The target is the NinB protein from Rhodanobacteraceae, or possibly one domain of it. Its site combines helices bearing acidic and hydrophobic side chains, a short loop and neighbouring strands.

Target sequence: MTQTFTLNAGGVERADVMASAVRFIAGLPGSKSWKVEIKESRKGRTLDQNAALWAVAYPPLREATGHSVEDLHEYFCGEYFGWTEYEVMGNPRSRPIRTTTTGEDGKRDLIDARTFSDFYATVQRIAAGMGVIIPDPDPFHGDAGRWAA

Starting minibinder, 70 residues: SIAERIAREIRRIVRNRPRLRRKSERMLAAHGGDARRINKYAYAPLIHRMERDGIDPRYIRRLRRLLRRM

Computed backbone of the complex, before any changes:
């Protein structure tokens, strides 16, 4: 089991979380070997980037094809992450293994920014095959997307 | 035409599946009610949804074969 502490930028509770992480590490049994891993937290950036799917990428596809943005998202997640099979009342069904924001266990789990960039490029490539040109994402699309949302 | 045949086959296959039927109808409406205007690659999300919803794989394979000939 892995314990995680998140030190949010500018968070009023950052110092308290830091103190909790230090106490946890200090309390680890000396009879075992432990690895401490530190990663940059990118959840806020991938959330802003993910909004570009709904504001920039999917609307032109919906207009050209008649598919709902929800069906498009499901399709792209399945094509990118893979499909899994299950049964409902004896009938075979499939769904994406995960989405950009929901992990395999069904809980919130945002993909990182590098994975998102690759996902977005995949959407652009498939849309081009449908005759639809989707512009590249940029930092200022998030501001426009906030207005549209 | 092959385009019109594909549209008829999908309509027949999903006639007892109201959600899938409505999705196919919205797709046709986005193309002005004219199946000949539907880009063959635009069918992929609908066909994957049909497959996800448990449509017989033999029908799915037949539809994909027809689409390759468009």
């Amino acid at each position: 089991m892995t314990q995680t502490f998140t030190l949010n930028a500018g968070g009023v509770e950052r110092a308290d979380v830091m103190a909790s992480a230090v106490r946890f590490i200090a309390g680890l049994p000396g009879s075992k070997s432990w690895k401490v891993e530190i990663k940059e937290s990118r959840k806020g950036r991938t959330l802003d980037q993910n909004a570009a799917l709904w504001a920039v990428a999917y609307p032109p596809l919906r207009e050209a094809t008649g598919h709902s943005v929800e069906d498009l998202h499901e399709y792209f997640c399945g094509e990118y992450f893979g499909w899994t099979e299950y049964e409902v009342m004896g009938n075979p069904r499939s769904r994406p293994i995960r989405t950009t924001t929901t992990g395999e266990d069904g809980k919130r789990d945002l993909i990182d920014a590098r994975t998102f960039s690759d996902f977005y490029a995949t959407v652009q490539r498939i849309a081009a095959g449908m005759g639809v040109i989707i512009p590249d994402p940029d930092p200022f699309h998030g501001d426009a997307g906030r207005w549209a949302a | 035409s092959i385009a019109e045949r594909i549209a008829r086959e999908i309509r027949r296959i999903v006639r007892n599946r109201p959600r899938l039927r409505r999705k196919s109808e919205r797709m046709l409406a986005a193309h002005g009610g004219d199946a000949r205007r539907i880009n063959k690659y635009a069918y992929a999300p609908l066909i994957h949804r049909m497959e996800r919803d448990g449509i017989d794989p033999r029908y799915i394979r037949r539809l994909r074969r027809l689409l390759r000939r468009m």

The binder's second helix initially lies against target T65, H67 and D71, while its third runs past target M130, Y75 and E74. All structures and binding outcomes here are computed, not measured. Each round mutates the parent, meaning the best binder so far.

## Round 1: Position 23

Problem: What's the verdict on K to R at position 23?

Solution: Unfavourable, with weaker predicted binding. Arginine keeps this second-helix salt bridge to target D71 and adds one to E74, but binder R52 loses its packing against target R95. An extra salt bridge need not mean a better interface.

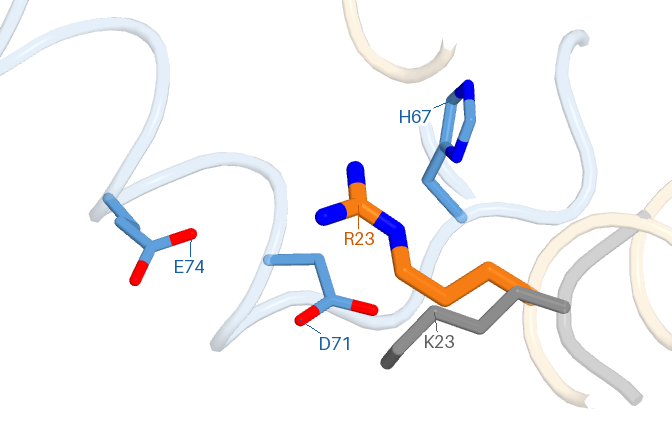
K to R at position 23, with the old side chain gray, the new orange, and target H67, D71 and E74 blue. Here and below, any dashes link polar atoms that lie close in one sampled model; a bond that most other predictions lack is treated as absent in the text.

## Round 2: Positions 42, 49, 51

Problem: Are A to I at position 42, R to Q at 49 and E to Y at 51 likely to harm binding?

Solution: Yes, severely: the model finds no reliable pose. These third-helix mutations remove the charge pairing with target D71 and E74 and may crowd T65. Either could be responsible.

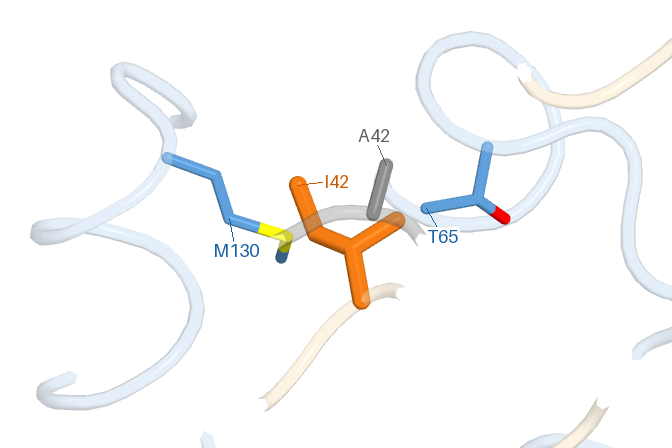
A to I at position 42, with target T65 and M130.

## Round 3: Positions 41, 42, 51

Problem: Do Y to F at position 41, A to S at 42 and E to H at 51 strengthen or weaken the complex?

Solution: They strengthen it in the prediction and are kept. H51 hydrogen-bonds to target E85, which glutamate may have repelled. S42 preserves alanine's contacts, F41 eases away from target G129 and M130, and binder N39 gains a hydrogen bond to the G129 backbone. No single mutation can claim the credit.

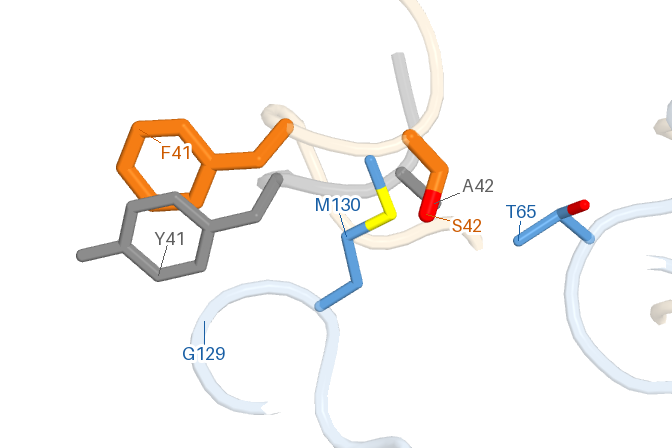
A to S at position 42 and Y to F at 41, with target T65, G129 and M130.

## Round 4: Position 41

Problem: True or false: with F to L at position 41, the design binds less well than the parent.

Solution: True, far less well by prediction, with no dependable pose. F41 only brushes target G129 and M130, so its contacts don't explain the loss.

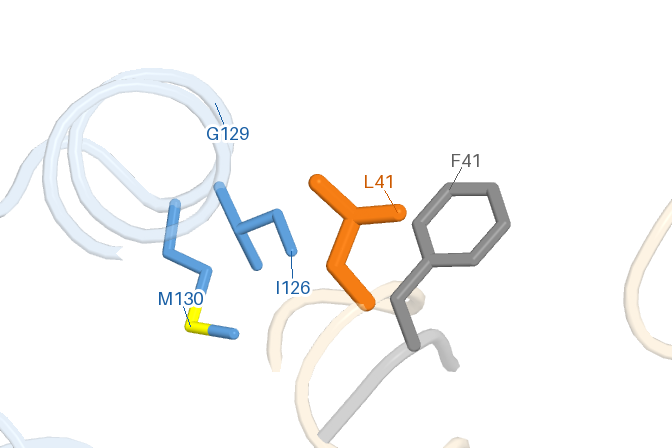
F to L at position 41, with target I126, G129 and M130.

## Round 5: Positions 26, 46, 49

Problem: What follows from R to H at position 26, L to F at 46 and R to Q at 49?

Solution: Predicted binding becomes much weaker, and the pose is uncertain. Binder R26 and L46 only graze the target loop, whereas R49 pairs with target D71 and E74. Losing that charge is again a suspect.

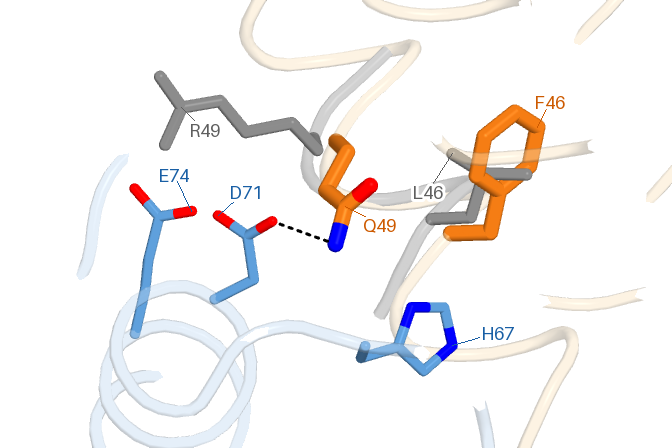
R to Q at position 49 and L to F at 46, with target H67, D71 and E74.

## Round 6: Positions 51, 54

Problem: With H to R at position 51 and G to Y at 54, does the binder hold on as well?

Solution: Yes, and it is predicted to hold better, so both carry forward. R51 turns the hydrogen bond with target E85 into a salt bridge. In the binder's loop, Y54 rests against target N91 and hydrogen-bonds to R93, which glycine scarcely reaches.

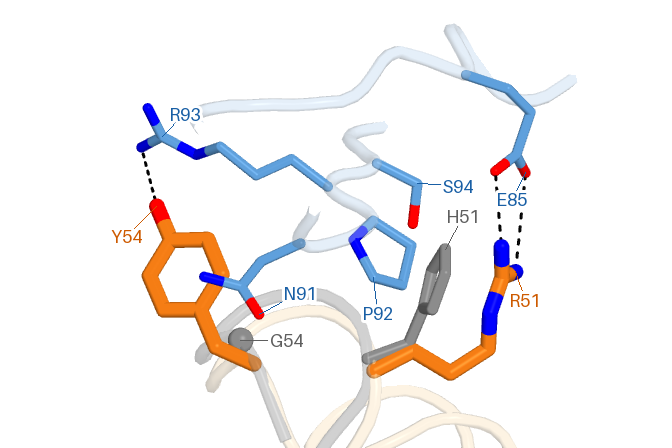
H to R at position 51 and G to Y at 54, with target E85, N91 and R93.

## Round 7: Positions 27, 30

Problem: What's the verdict on M to V at position 27 and A to Q at 30?

Solution: Very unfavourable for predicted binding. V27 still meets target H67, and Q30 adds a hydrogen bond to the target E63 backbone. However, binder N39 and P45 lose target M130 as F41 gains it, perhaps reflecting a costly shift in the pose.

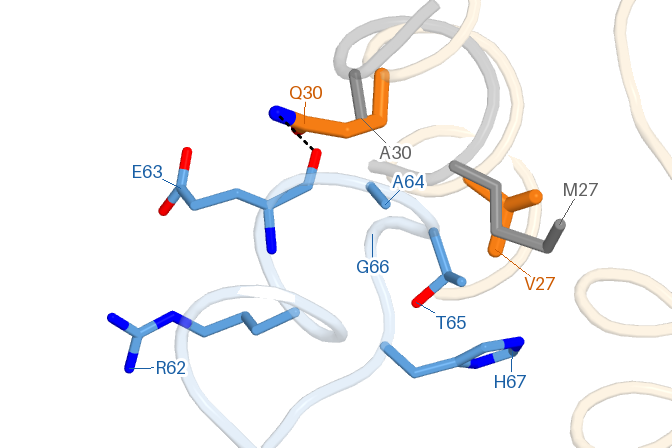
A to Q at position 30 and M to V at 27, with target E63, T65 and H67.

## Round 8: Positions 26, 30, 46

Problem: Are R to K at position 26, A to L at 30 and L to I at 46 likely to be harmful?

Solution: Yes, likely very harmful, and no convincing pose emerges. All three parent residues just skim the target around its loop. Leucine may fit poorly in alanine's space, but that mutation isn't isolated.

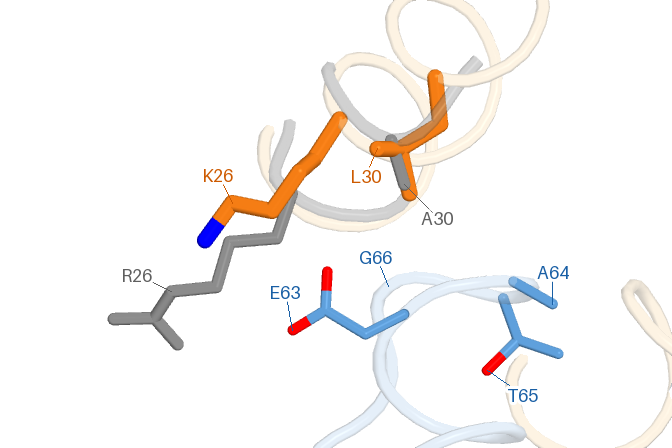
A to L at position 30 and R to K at 26, with target E63 through G66.

## Round 9: Positions 41, 42

Problem: Do F to Y at position 41 and S to G at 42 strengthen or weaken the complex?

Solution: They greatly weaken the modelled complex, leaving no settled pose. In the parent, F41 meets target G129 and the S42 backbone hydrogen-bonds to target H67. The starting design accommodates tyrosine, so glycine loosening the helix is a plausible cause.

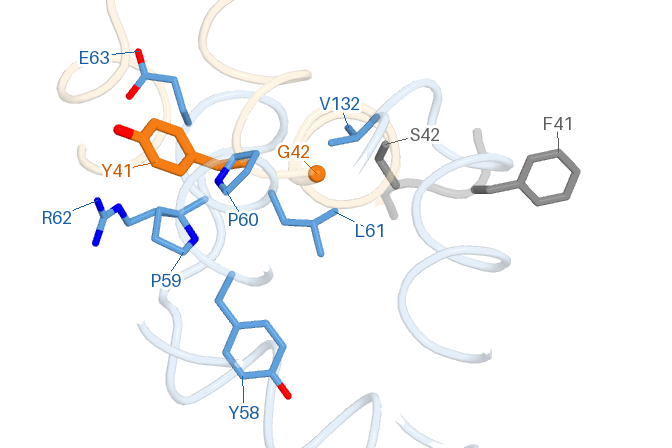
S to G at position 42 and F to Y at 41, laid onto the parent's pose, with target Y58 through E63 and V132.

## Round 10: Position 45

Problem: True or false: P to V at position 45 costs binding strength.

Solution: False; predicted binding improves, and valine stays. It keeps target H67 and Y75 while trading M130 for D71. Binder F41 now nestles against target T65, L72 and Y75. Removing a proline may let the third helix seat that ring better.

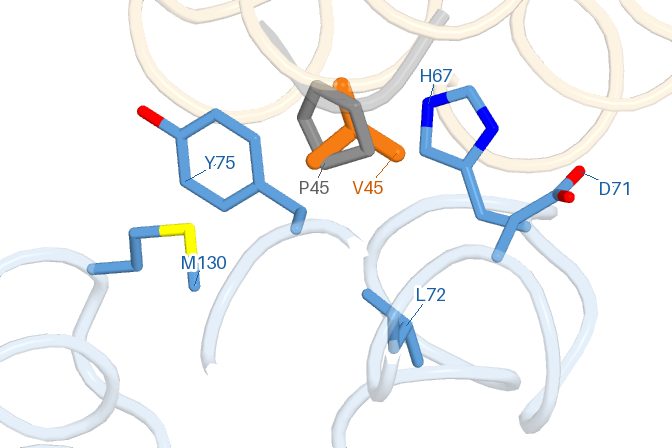
P to V at position 45, with target H67, D71, L72 and Y75.

## Round 11: Position 54

Problem: What consequence does Y to G at position 54 have?

Solution: Essentially none for predicted binding, and the parent stays. Tyrosine's packing against target V88 and hydrogen bond to R93 disappear, suggesting they are dispensable here.

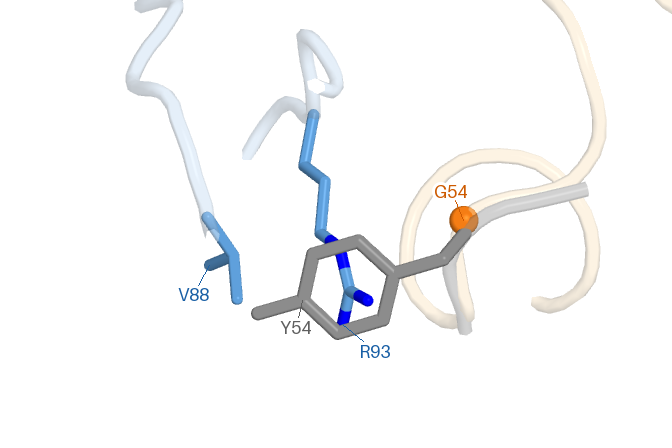
Y to G at position 54, with target V88 and R93.

## Round 12: Positions 30, 54

Problem: With A to V at position 30 and Y to F at 54, does the binder still hold on?

Solution: Yes, about as well in the model, though neither is kept. V30 extends alanine's contact with target T65 to A64 and G66. F54 retains packing against target V88 and R93 without the hydrogen bond.

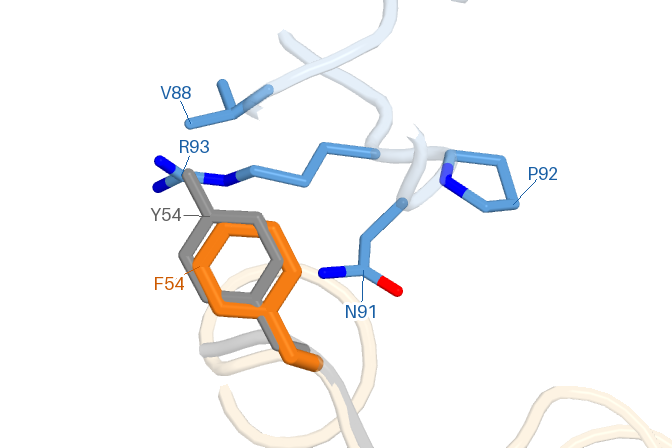
Y to F at position 54, with target V88, N91 and R93.

## Round 13: Positions 39, 46, 54

Problem: What's the verdict on N to F at position 39, L to I at 46 and Y to K at 54?

Solution: Unfavourable, with far weaker predicted binding. Position 39 lets go of target M130, position 54 leaves target V88 and R93, and I46 remains peripheral. Binder A30, H31 and V45 also lose contacts, suggesting widespread disruption.

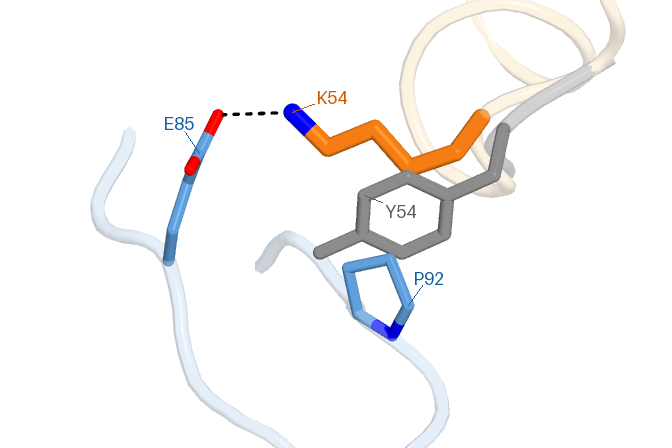
Y to K at position 54, with the parent laid onto the new pose beside target E85 and P92.

## Round 14: Positions 26, 51, 54

Problem: Are R to E at positions 26 and 51 and Y to F at 54 likely to hurt?

Solution: No, they are likely neutral, and the parent stays. E26 remains at the fringe and F54 keeps its packing. Position 51 swaps its salt bridge with target E85 for a hydrogen bond to target S94, so positive charge there appears optional.

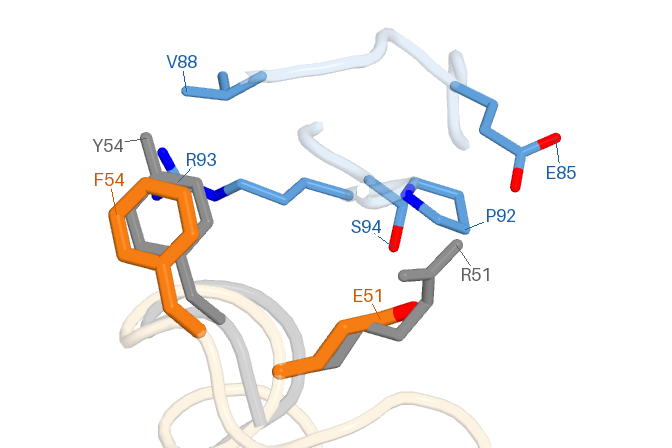
Y to F at position 54 and R to E at 51, with target E85, V88, R93 and S94.

## Round 15: Positions 30, 41, 44

Problem: Do A to S at position 30, F to Y at 41 and A to P at 44 strengthen or weaken the complex?

Solution: They weaken it sharply in the prediction. S30 and P44 keep their packing partners, but the ring at 41 loses target T65, L72, Y75 and F76. Its hydroxyl may resist burial, and proline may distort the helix.

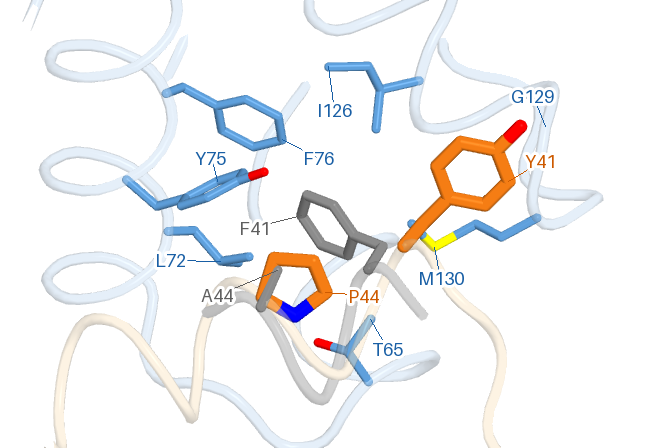
F to Y at position 41 and A to P at 44, with target L72, Y75, F76 and M130.

## Round 16: Positions 48, 51, 54

Problem: True or false: H to R at position 48, R to N at 51 and Y to G at 54 reduce binding.

Solution: False; computed binding improves, and all three are kept. Position 48 gives up target E74 but gains a salt bridge to E79, packing against Y75 and a hydrogen bond to S94. N51 trades target E85 for hydrogen bonds to S94, and binder R49 regains its bridge to target E74. Arginine's reach may help, though the mutations act together.

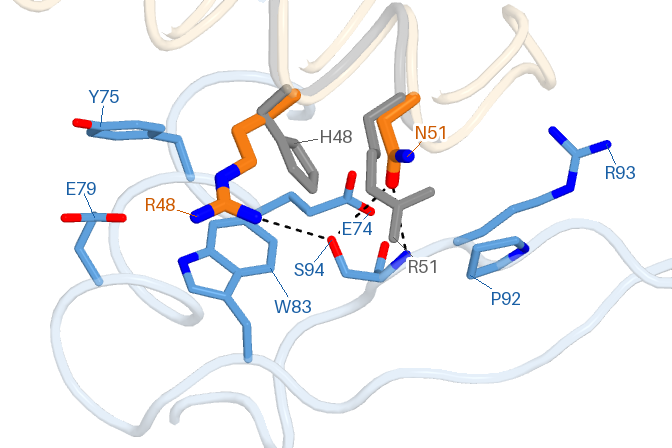
H to R at position 48 and R to N at 51, with target Y75, E79, W83 and S94.

## Round 17: Positions 26, 41, 57

Problem: What follows from R to F at position 26, F to S at 41 and P to A at 57?

Solution: Predicted binding falls steeply, with no trustworthy pose. Binder R26 is marginal and P57 touches target P92, whereas F41 fills a hydrophobic pocket. Small, polar serine probably cannot replace it.

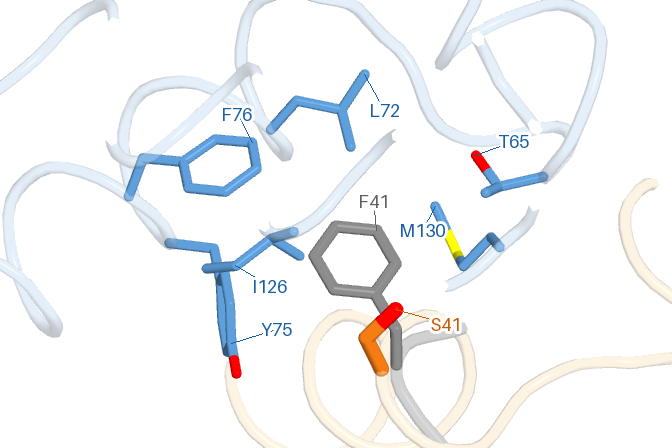
F to S at position 41, laid onto the parent's pose, with target L72, F76, I126 and M130.

## Round 18: Positions 46, 57

Problem: With L to K at position 46 and P to R at 57, does the binder hold on as before?

Solution: Yes, about equally by prediction, so the parent stays. On the fourth helix, R57 adds a salt bridge to target E85. That may offset K46 easing off target H67 and binder R49 losing target E74.

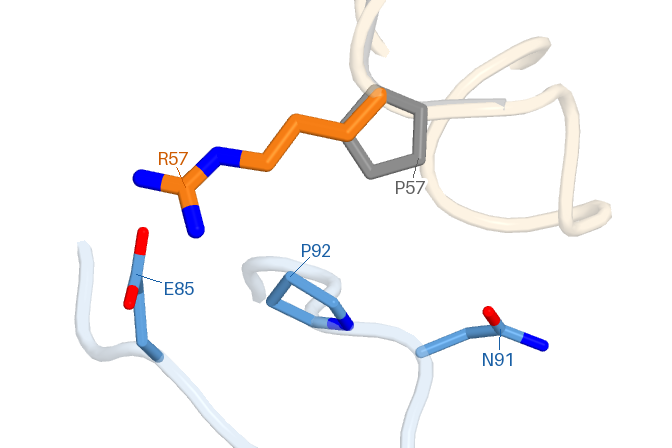
P to R at position 57, with target E85, N91 and P92.

## Round 19: Positions 44, 52, 55

Problem: What's the verdict on A to E at position 44, R to Q at 52 and I to K at 55?

Solution: Unfavourable, with weaker predicted binding. E44 adds a hydrogen bond to target Y75, and position 55 still makes no lasting contact. Q52 reduces the salt bridge with target E74 to a hydrogen bond, and binder N51 loses some strand contacts, which may outweigh the gain.

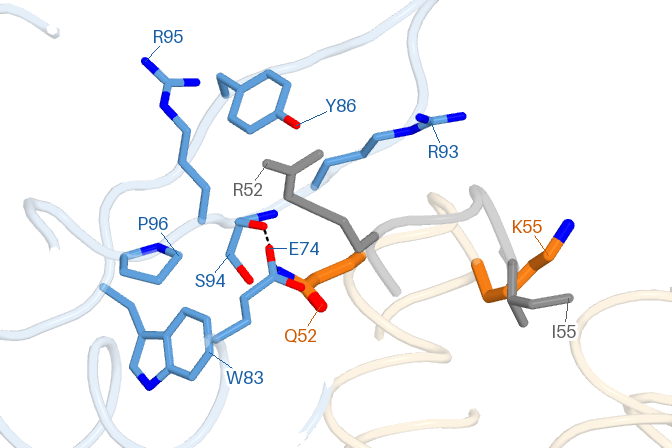
R to Q at position 52 and I to K at 55, with target E74, R93 and R95.

## What this target wants

The best design comes from round 16 and is predicted to bind far better than the start. It carries the new residues F41, S42, V45, R48 and N51.

Final sequence: SIAERIAREIRRIVRNRPRLRRKSERMLAAHGGDARRINKFSYAVLIRRMNRDGIDPRYIRRLRRLLRRM

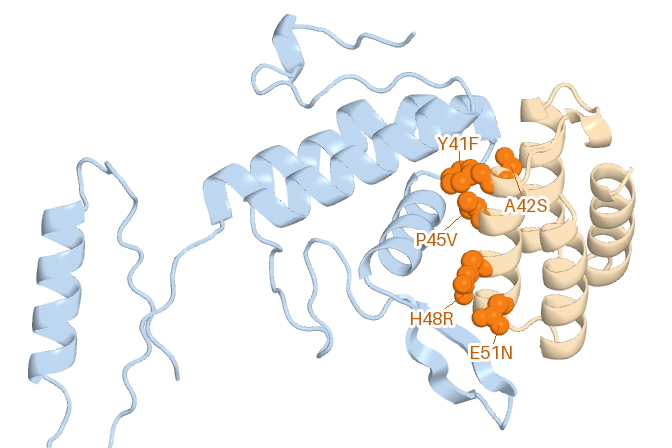
The final complex, with the target pale blue, the binder pale orange and side chains that differ from the start as orange spheres.

The predictions favour an interface carried by the binder's third helix. Phenylalanine at 41 fills the pocket of target T65, L72, Y75, F76, I126 and M130, apparently helped by valine at 45. Small residues at 42 and 44 sit beside target H67 and Y75. Arginines at 48, 49 and 52 match the target's acidic E79, D71 and E74, while a polar residue at 51 reaches its strands. On the second helix, lysine is preferred to arginine at 23.

Binder position 54 tolerates glycine or an aromatic ring. The predictions argue against replacing F41 and, on the less direct evidence of combined mutations, against removing the charge at 49 or 52 or putting glycine or proline into the third helix.